User: How does a binder grip a surface where positively charged arginines sit among greasy and aromatic side chains? The target is a C-type lysozyme inhibitor domain-containing protein from Chitiniphilus, possibly just one domain of it, and the binder is a 91-residue helical miniprotein.

Target sequence: MRHMALFALLLAAQAQAQAAPAGPHPLRLTGQYTCADDVRFHVRANIDGKTLYLYTPHRIFPLQQRSRNEGFEWANPELTWVGTPAASALHSEHGVVAHDCRKR

Starting binder: MEELLERILRVKEEYFESMGEKGREAERAFERRKEEILEDEGLSSEEKVLRLHELISELAFRYFGESESALPYLDRINKVADEVLDIIERR

The predicted pose of the binder on its target:
């Protein structure tokens, strides 16, 4: 039973793909966002890729990146920003805050 | 790279000048941090421009908040950052 060589090749290919940057550099997320119902917000990502600040007219939400298979997810206990730059949403504990958000 | 550095600093100058007294306050904070970035020999030229972009953005939000009049300046410095990232990703 010599199945280990085939699995090793598959794992090496998957590990190499997982080791390469999968998504855009966090700084490319920095910018203005416009959503359905005229909701707008601004995002500023730190260069270290660990913290992102989401600005609304009322307050600033410091967000941390969460693991995700597709797109991005940035969150703190109060707010979650999830999706892609072209199609994202904001969720709070009370429901959807903004939807169909796209980078300007 | 010298062009991109010059461009982001020029946009910062225009932006902070447009903000009056708050711009002068932000300028003082910028100057304290700018030299730390530029003199850090552990940073590449590309990293220095990205650190300046981060600093300008941070100070702008701290001292000016959000305004629609800032959008052209923010778009211009974000474009510089995107161009630097393009260079890094193509090497």
């Amino acid at each position: 039973m010599r199945h280990m060589a085939l699995f090793a090749l598959l794992l090496a290919a998957q590990a190499q793909a997982q080791a390469a940057p999968a998504g855009p550099h966090p700084l490319r997320l920095t910018g203005q966002y416009t959503c359905a119902d005229d909701v707008r917000f601004h995002v500023r990502a730190n260069i270290d890729g660990k913290t992102l600040y989401l600005y609304t007219p009322h307050r600033i939400f410091p967000l941390q990146q969460r693991s995700r298979n597709e797109g991005f997810e940035w969150a703190n206990p109060e707010l979650t920003w999830v999706g892609t730059p072209a199609a994202s949403a904001l969720h709070s504990e009370h429901g959807v805050v903004a939807h169909d958000c796209r980078k300007r | 790279m010298e062009e991109l550095l010059e461009r982001i600093l020029r946009v910062k100058e225009e932006y902070f000048e447009s903000m009056g007294e708050k711009g002068r306050e932000a300028e003082r904070a910028f100057e304290r941090r700018k030299e730390e970035i530029l003199e850090d020999e552990g940073l590449s030229s590309e990293e220095k421009v990205l650190r300046l972009h981060e600093l300008i953005s941070e100070l702008a939000f701290r001292y000016f908040g959000e305004s629609e009049s800032a959008l052209p300046y923010l778009d211009r410095i974000n474009k510089v950052a995107d161009e630097v990232l393009d260079i890094i990703e193509r090497r």

Reply: Such a surface offers both charge pairing and packing, but burying a charge without a partner is costly. Nothing here is measured: all structures and outcomes come from a prediction model. Each variant edits the running best, initially the starting binder.

User: Take F61D with E89Q. The binder's F61, in helix 3, rests on target Y55, and E89, in helix 4, pairs with target R28. Would this variant bind less well?

Reply: Yes, far less well by prediction, so the start stays. The model cannot place the variant reliably. Losing an aromatic contact, a salt bridge or both could be responsible.

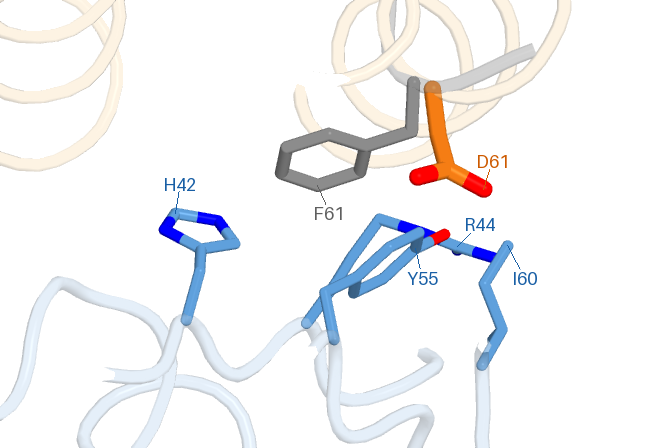
F61D overlaid on the earlier pose, with the old side chain gray, the new one orange, and target H42, R44, Y55 and I60 blue. These views use one predicted model apiece and draw its polar contacts as dashes; a bond that most other predictions lack is treated as absent in the text.

User: Next come E54H, E58D and F61L, all in helix 3. E54 touches target I47 and hydrogen-bonds to its backbone, E58 lies against target R44, and F61 meets Y55. State whether they are favourable.

Reply: Unfavourable in the prediction, and they are dropped. No dependable binding geometry emerges, so the blame cannot be divided.

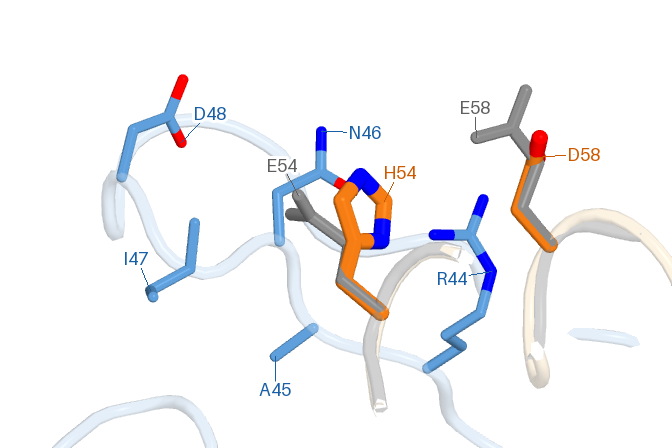
E54H and E58D overlaid on the earlier pose, near target R44, N46 and I47.

User: Would R51H with E66V disrupt binding? R51, in helix 3, leans on target I47, while loop residue E66 only grazes target H42 and Y55.

Reply: No, predicted binding improves greatly, making this the running best. H51 keeps the I47 contact, and V66 settles against Y55. Valine plausibly suits an aromatic face better than a carboxylate does, though R51H may contribute.

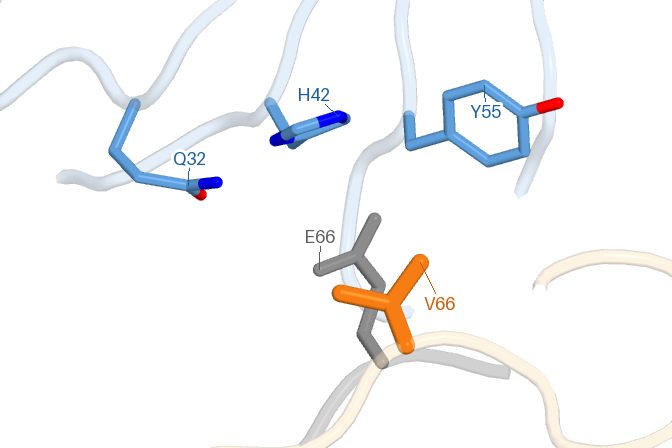
E66V beside target Q32, H42 and Y55.

User: Do E54N, A81V and D82E make a better binder? E54 holds target I47. In helix 4, A81 has no lasting contact and D82 pairs with target R28.

Reply: No, a poorer one by prediction, so it is set aside. N54 still touches I47 but hydrogen-bonds to target R44 instead, V81 finds no partner, and E82 reaches both R28 and target K103. The binder's F61 loses target H42 and R44, which may outweigh the gains.

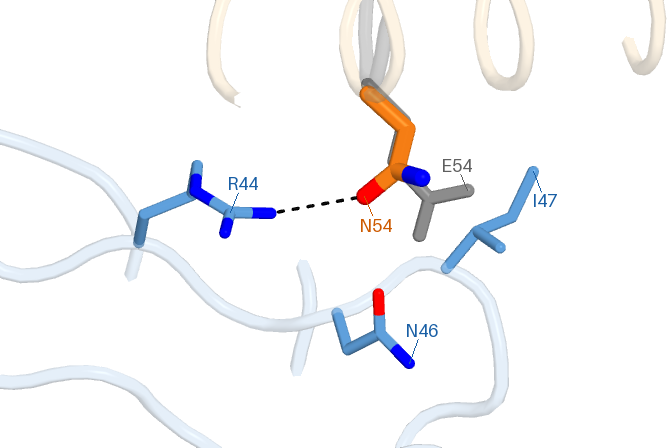
E54N near target R44, N46 and I47, with the old binder overlaid on the new pose.

User: Is E54D alone tolerated without loss of affinity? It shortens the acid that contacts target I47 and its backbone.

Reply: No, predicted affinity falls, and E54 stays. D54 forms a salt bridge with target R44 but gives up both I47 contacts, apparently a poor trade in this setting.

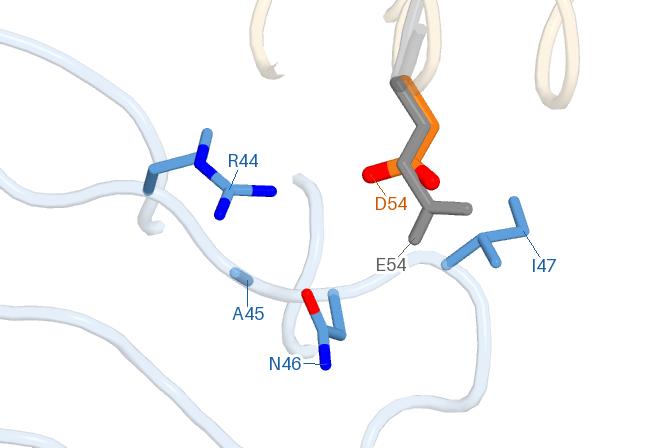
E54D beside target R44, A45, N46 and I47.

User: Tell me whether H51W, D82Y and L85W affect binding. H51 touches target I47, D82 pairs with R28, and L85, in helix 4, nestles among target H25, L27 and R28.

Reply: They seem to: modelled binding weakens sharply, and none is kept. The complex has no trustworthy arrangement. The large rings may crowd the interface, and tyrosine cannot replace the charge facing R28.

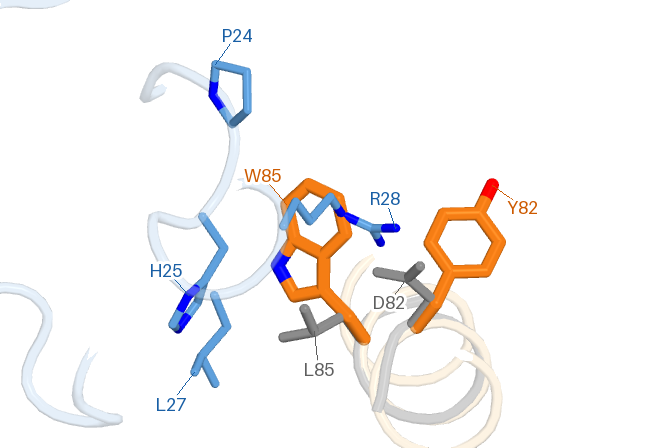
L85W and D82Y overlaid on the earlier pose, near target H25, L27 and R28.

User: Would E68K with D86E bind less well? Loop residue E68 pairs with target R40, and D86, in helix 4, with target R28.

Reply: Yes, much less well in the model, which finds no convincing placement. Both are discarded. Lysine facing arginine could repel, but the longer acid at 86 is also a suspect.

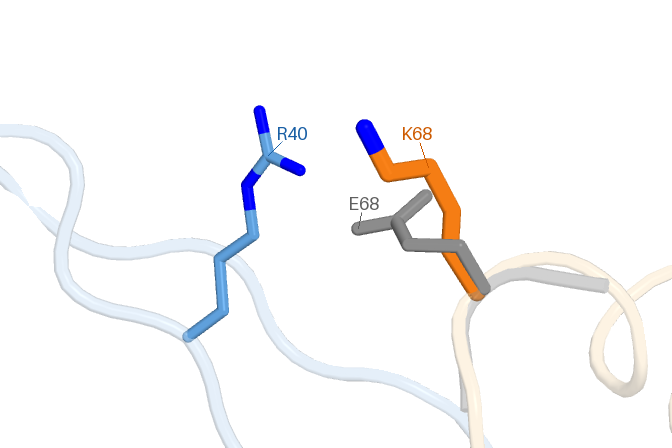
E68K overlaid on the earlier pose, near target R40.

User: State whether E6R, E54D and L71N together are favourable. E6, in helix 1, has no lasting contact, E54 holds target I47, and loop residue L71 rests on target Q32.

Reply: Favourable by prediction, giving a new running best. R6 stays unengaged, D54 pairs with target R44 while still touching I47, and N71 makes a backbone hydrogen bond with Q32. V66 spreads onto target R40, T56 and P57, although E68 loses its salt bridge. Since E54D alone scores as a loss, its companions probably make the difference, perhaps by reseating the loop.

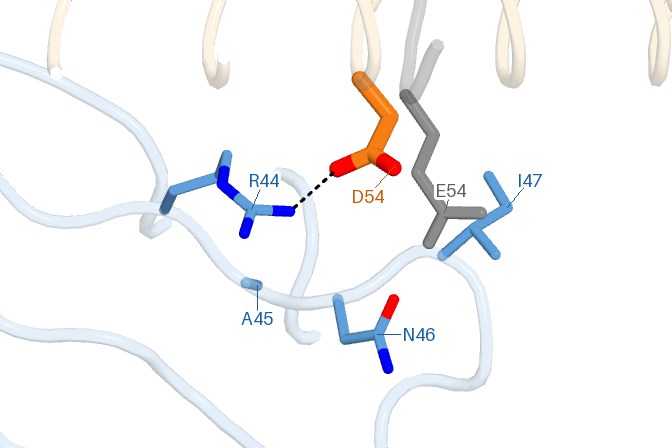
E54D with target R44, A45, N46 and I47.

User: Would V66D, N78D and D82L disrupt binding? V66 contacts target R40, H42, Y55, T56 and P57. N78, in helix 4, hydrogen-bonds to the backbone of target T30, and D82 pairs with R28.

Reply: Yes, severely in the prediction, so the running best stands. D66 merely brushes P57, D78 touches T30 and hydrogen-bonds to H42, and L82 meets R28 without a charge. The lost loop packing and salt bridge are both plausible causes.

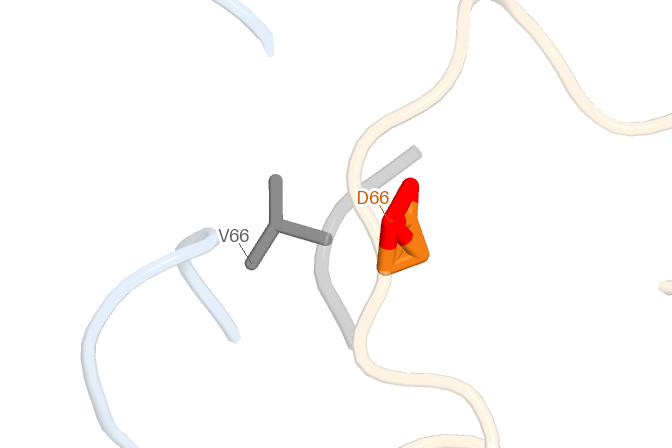
V66D with the old binder overlaid on the new pose and no target residue near enough to draw.

User: Do F61V, A70S and D82E make a better binder? F61 lies against target H42, R44 and Y55, loop residue A70 touches target R104, and D82 pairs with R28.

Reply: No, the model rates it far poorer, and it is dropped. S70 hydrogen-bonds to R104 and E82 adds target K103, but V61 retains only Y55. The polar gains probably cannot replace the ring's broad packing.

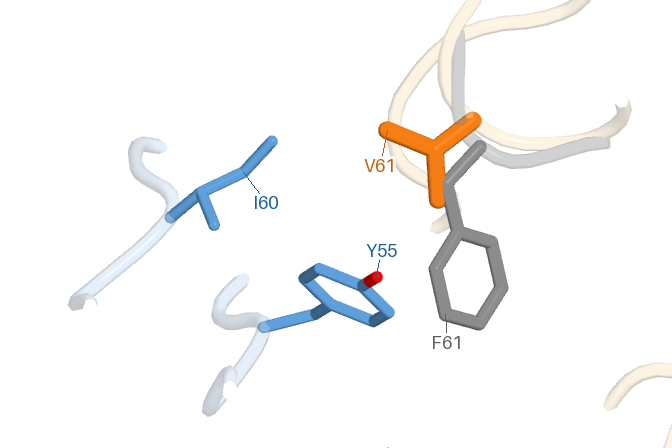
F61V near target Y55 and I60, with the old binder overlaid on the new pose.

User: Is F61Y tolerated without loss of affinity? It adds a hydroxyl to the ring lying against target H42, R44 and Y55.

Reply: Yes, predicted affinity even improves, and this becomes the running best. Y61 packs against H42 and Y55 and gains a hydrogen bond to H42. That bond is the likely benefit, even though binder N78 loses its bond to target T30.

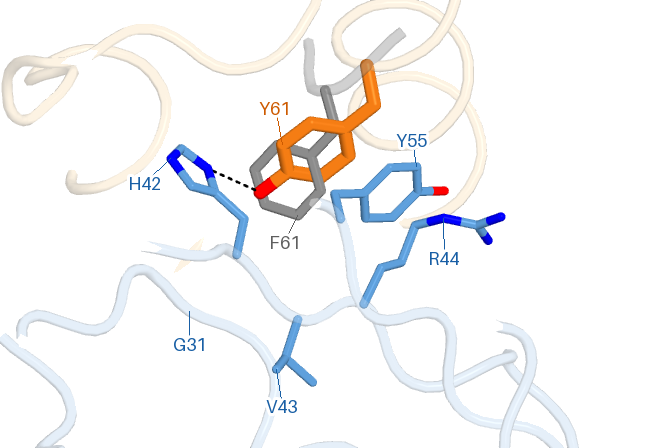
F61Y among target H42, V43, R44 and Y55.

User: Tell me whether N71E, L74A and D75E affect binding. N71 has its backbone bond with target Q32. In helix 4, L74 touches Q32, while D75 hydrogen-bonds to it and pairs with target R104.

Reply: They seem to: predicted binding drops steeply, so they are left behind. E71 forms salt bridges with target R40 and R104, but the hydrogen bonds to Q32 vanish, and A74 and E75 hardly reach the target. Close fit around Q32 may matter more than extra charge pairs.

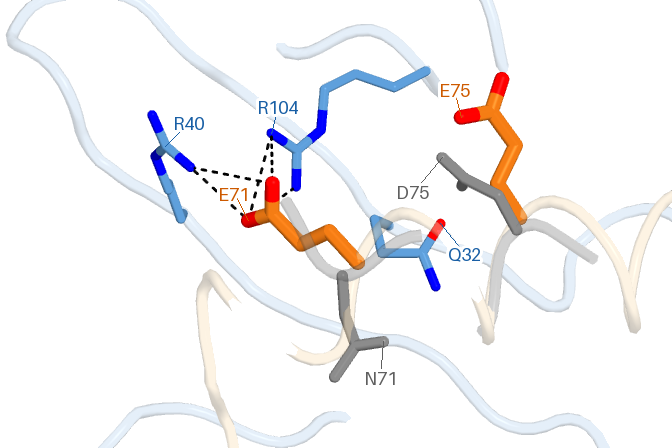
N71E and D75E beside target Q32, R40 and R104.

User: Would E58H, V66K and N71Y bind less well? E58 rests on target R44, V66 covers target H42, Y55, T56 and P57, and N71 bonds with Q32.

Reply: Yes, far less well by prediction, and none carries forward. H58 scarcely meets R44, K66 keeps only Y55, and Y71 touches Q32 without the hydrogen bond. Like glutamate and aspartate, lysine at 66 seems a poor match for this patch.

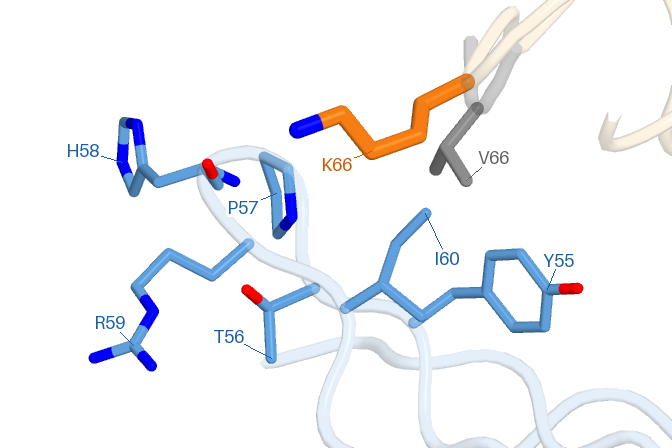
V66K near target Y55, T56 and P57, with the old binder overlaid on the new pose.

User: State whether E58Y, Y61I and D86E are favourable. E58 touches target R44, Y61 engages target H42 and Y55, and D86 pairs with R28.

Reply: Strongly unfavourable in the model, so the running best holds. The binder shifts position. Y58 still meets R44, but I61 loses H42 and E86 nearly leaves R28. Either loss could loosen the grip.

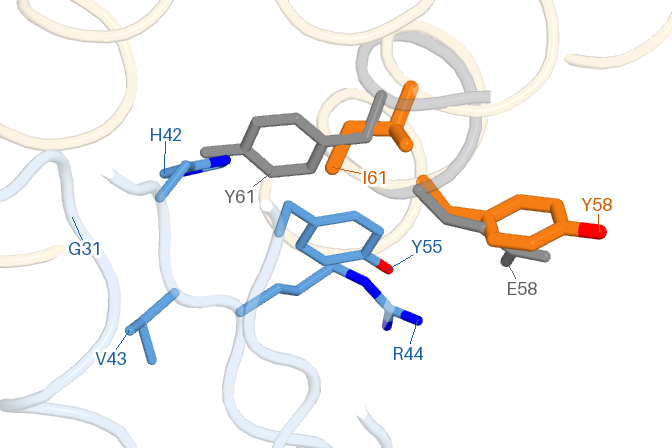
Y61I and E58Y near target H42, R44 and Y55.

User: Would I8L, E58R and A70Y disrupt binding? I8, in helix 1, has no lasting contact, E58 lies against target R44, and A70 touches target R104.

Reply: No, they enhance predicted binding and give the next running best. L8 stays off the interface, Y70 spans target Q32 and R104, and binder S67 gains a backbone hydrogen bond with target H42. The broad ring may help, though L74 and D75 loosen from Q32. R58 packs against R44 despite their like charges, and the contacts do not explain why that is tolerated.

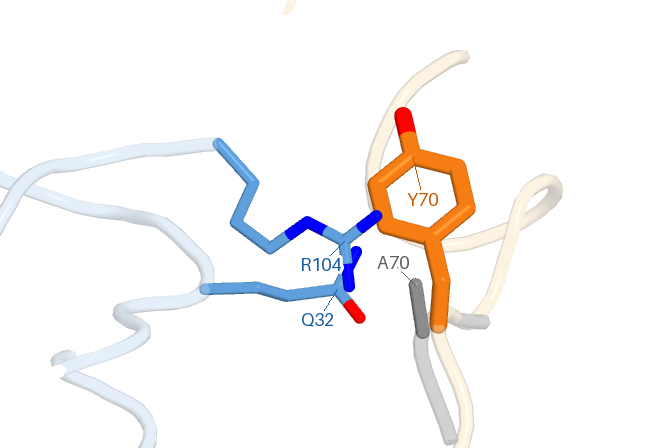
A70Y beside target Q32 and R104.

User: Do S57Q, V66L and L85E make a better binder? S57, in helix 3, touches target R44, V66 covers target H42, Y55 and T56, and L85 sits among H25, L27 and R28.

Reply: No, predicted binding is much poorer, and the variant is dropped. Q57 keeps R44, but L66 loses Y55, E85 retains only L27, and S67's bond disappears. Shape may matter at 66, and a charge probably suits leucine's niche badly.

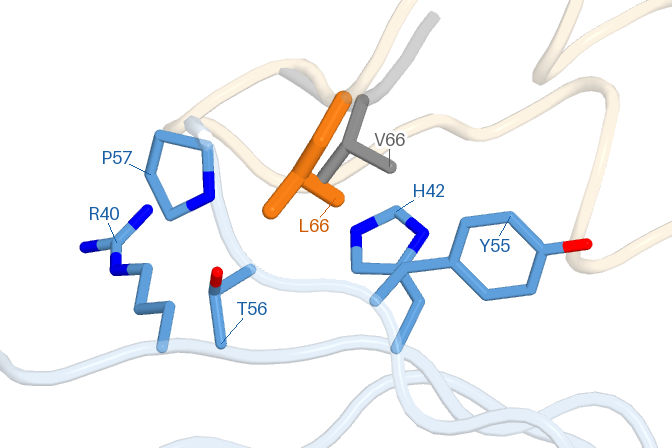
V66L among target R40, H42, Y55, T56 and P57.

User: Are R58Y, E68K and L74T tolerated without loss of affinity? R58 lies against target R44, E68 has a backbone hydrogen bond with target R40, and L74 skims target Q32 and H42.

Reply: No, the computed loss is large, so none is kept. Y58 still meets R44, K68 keeps the backbone bond, and T74 touches Q32, while S67 loses H42. These modest changes explain little, although added positive charge near R40 may hurt.

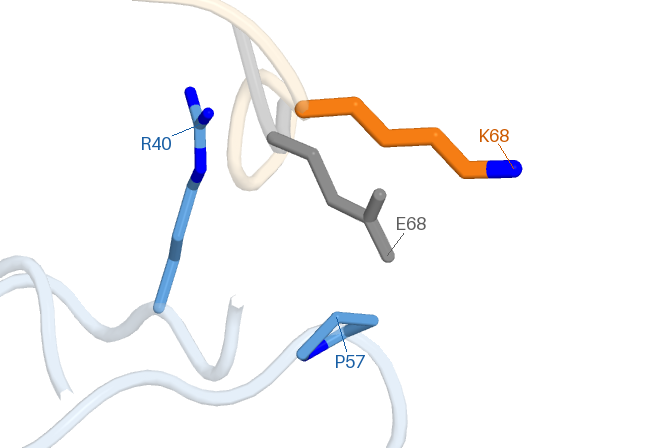
E68K near target R40 and P57.

User: Tell me whether D54M, Y70H and L85Q affect binding. D54 pairs with target R44 and touches I47, Y70 spans target Q32 and R104, and L85 contacts H25, L27 and R28.

Reply: They seem to: predicted binding weakens greatly, leaving the running best unchanged. The model settles on no reliable complex. A salt bridge, a large ring and a greasy side chain go together, so none can be singled out.

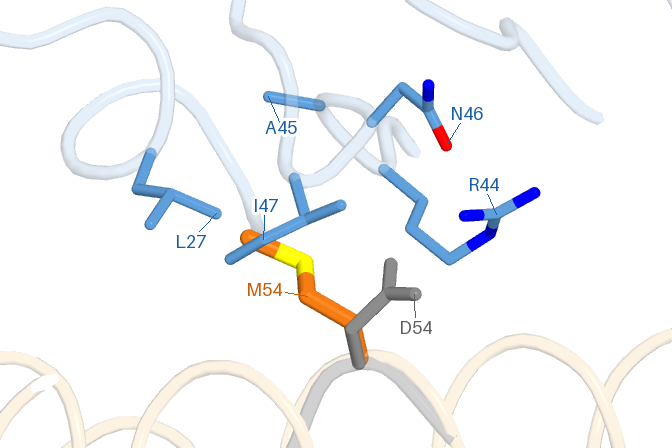
D54M overlaid on the earlier pose, near target R44, N46 and I47.

User: Would D54W, R58E and Y70V bind less well? D54 engages target R44 and I47, R58 lies against R44, and Y70 covers target Q32 and R104.

Reply: Yes, less well by prediction, and they are not adopted. W54 touches I47 and hydrogen-bonds to target N46, E58 meets R44 without a salt bridge, and V70 keeps only R104. Binder D75's renewed bonds to Q32 and R104 apparently cannot offset the losses, which include D54's salt bridge and S67's hydrogen bond.

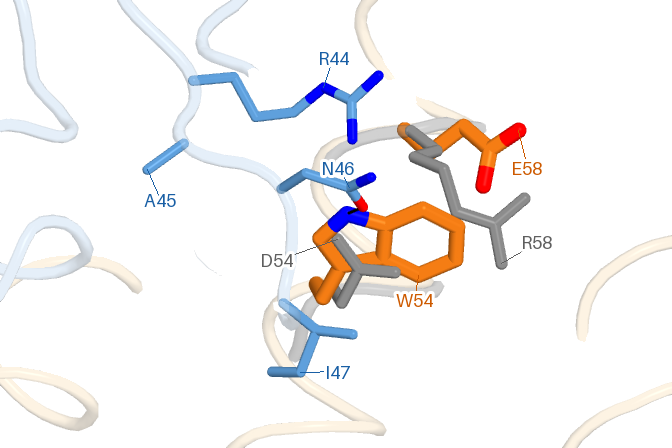
D54W and R58E beside target R44, N46 and I47.

User: Which design comes out best overall?

Reply: The one carrying E6R, I8L, R51H, E54D, E58R, F61Y, E66V, A70Y and L71N. It is predicted to bind far better than the start, with a confidently modelled interface.

Final binder: MEELLRRLLRVKEEYFESMGEKGREAERAFERRKEEILEDEGLSSEEKVLHLHDLISRLAYRYFGVSESYNPYLDRINKVADEVLDIIERR

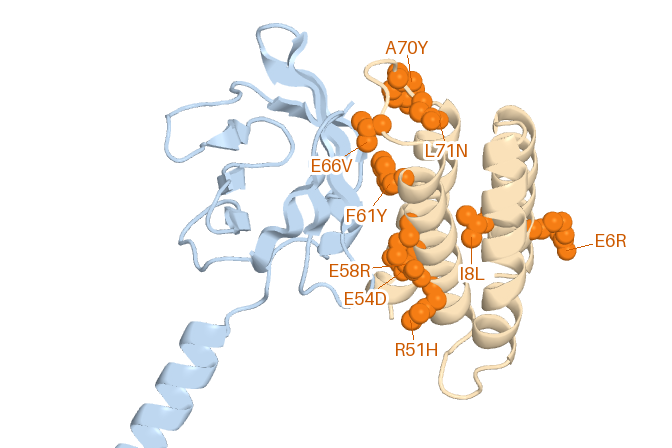
The final complex, with the target pale blue, the binder pale orange, and side chains that differ from the start as orange spheres.

User: What does this target want from a binder?

Reply: The predictions favour an aromatic ring at binder position 61 against target H42 and Y55, with tyrosine the only improvement isolated by a single edit. The remaining evidence comes mostly from combined edits. It favours compact valine at 66 beside the same target residues, tyrosine at 70 across target Q32 and R104, and asparagine at 71 by Q32. Leucine at 85 fits against target H25, L27 and R28, while D82, D86 and E89 supply acids for R28. Position 54 suits an acid that keeps contact with target I47, aspartate being favoured only alongside other edits.

The predictions argue against removing the ring at 61, putting a charge at 66, placing lysine at 68, or making 85 polar or bulky. Above all, they discourage giving up close packing for an extra salt bridge.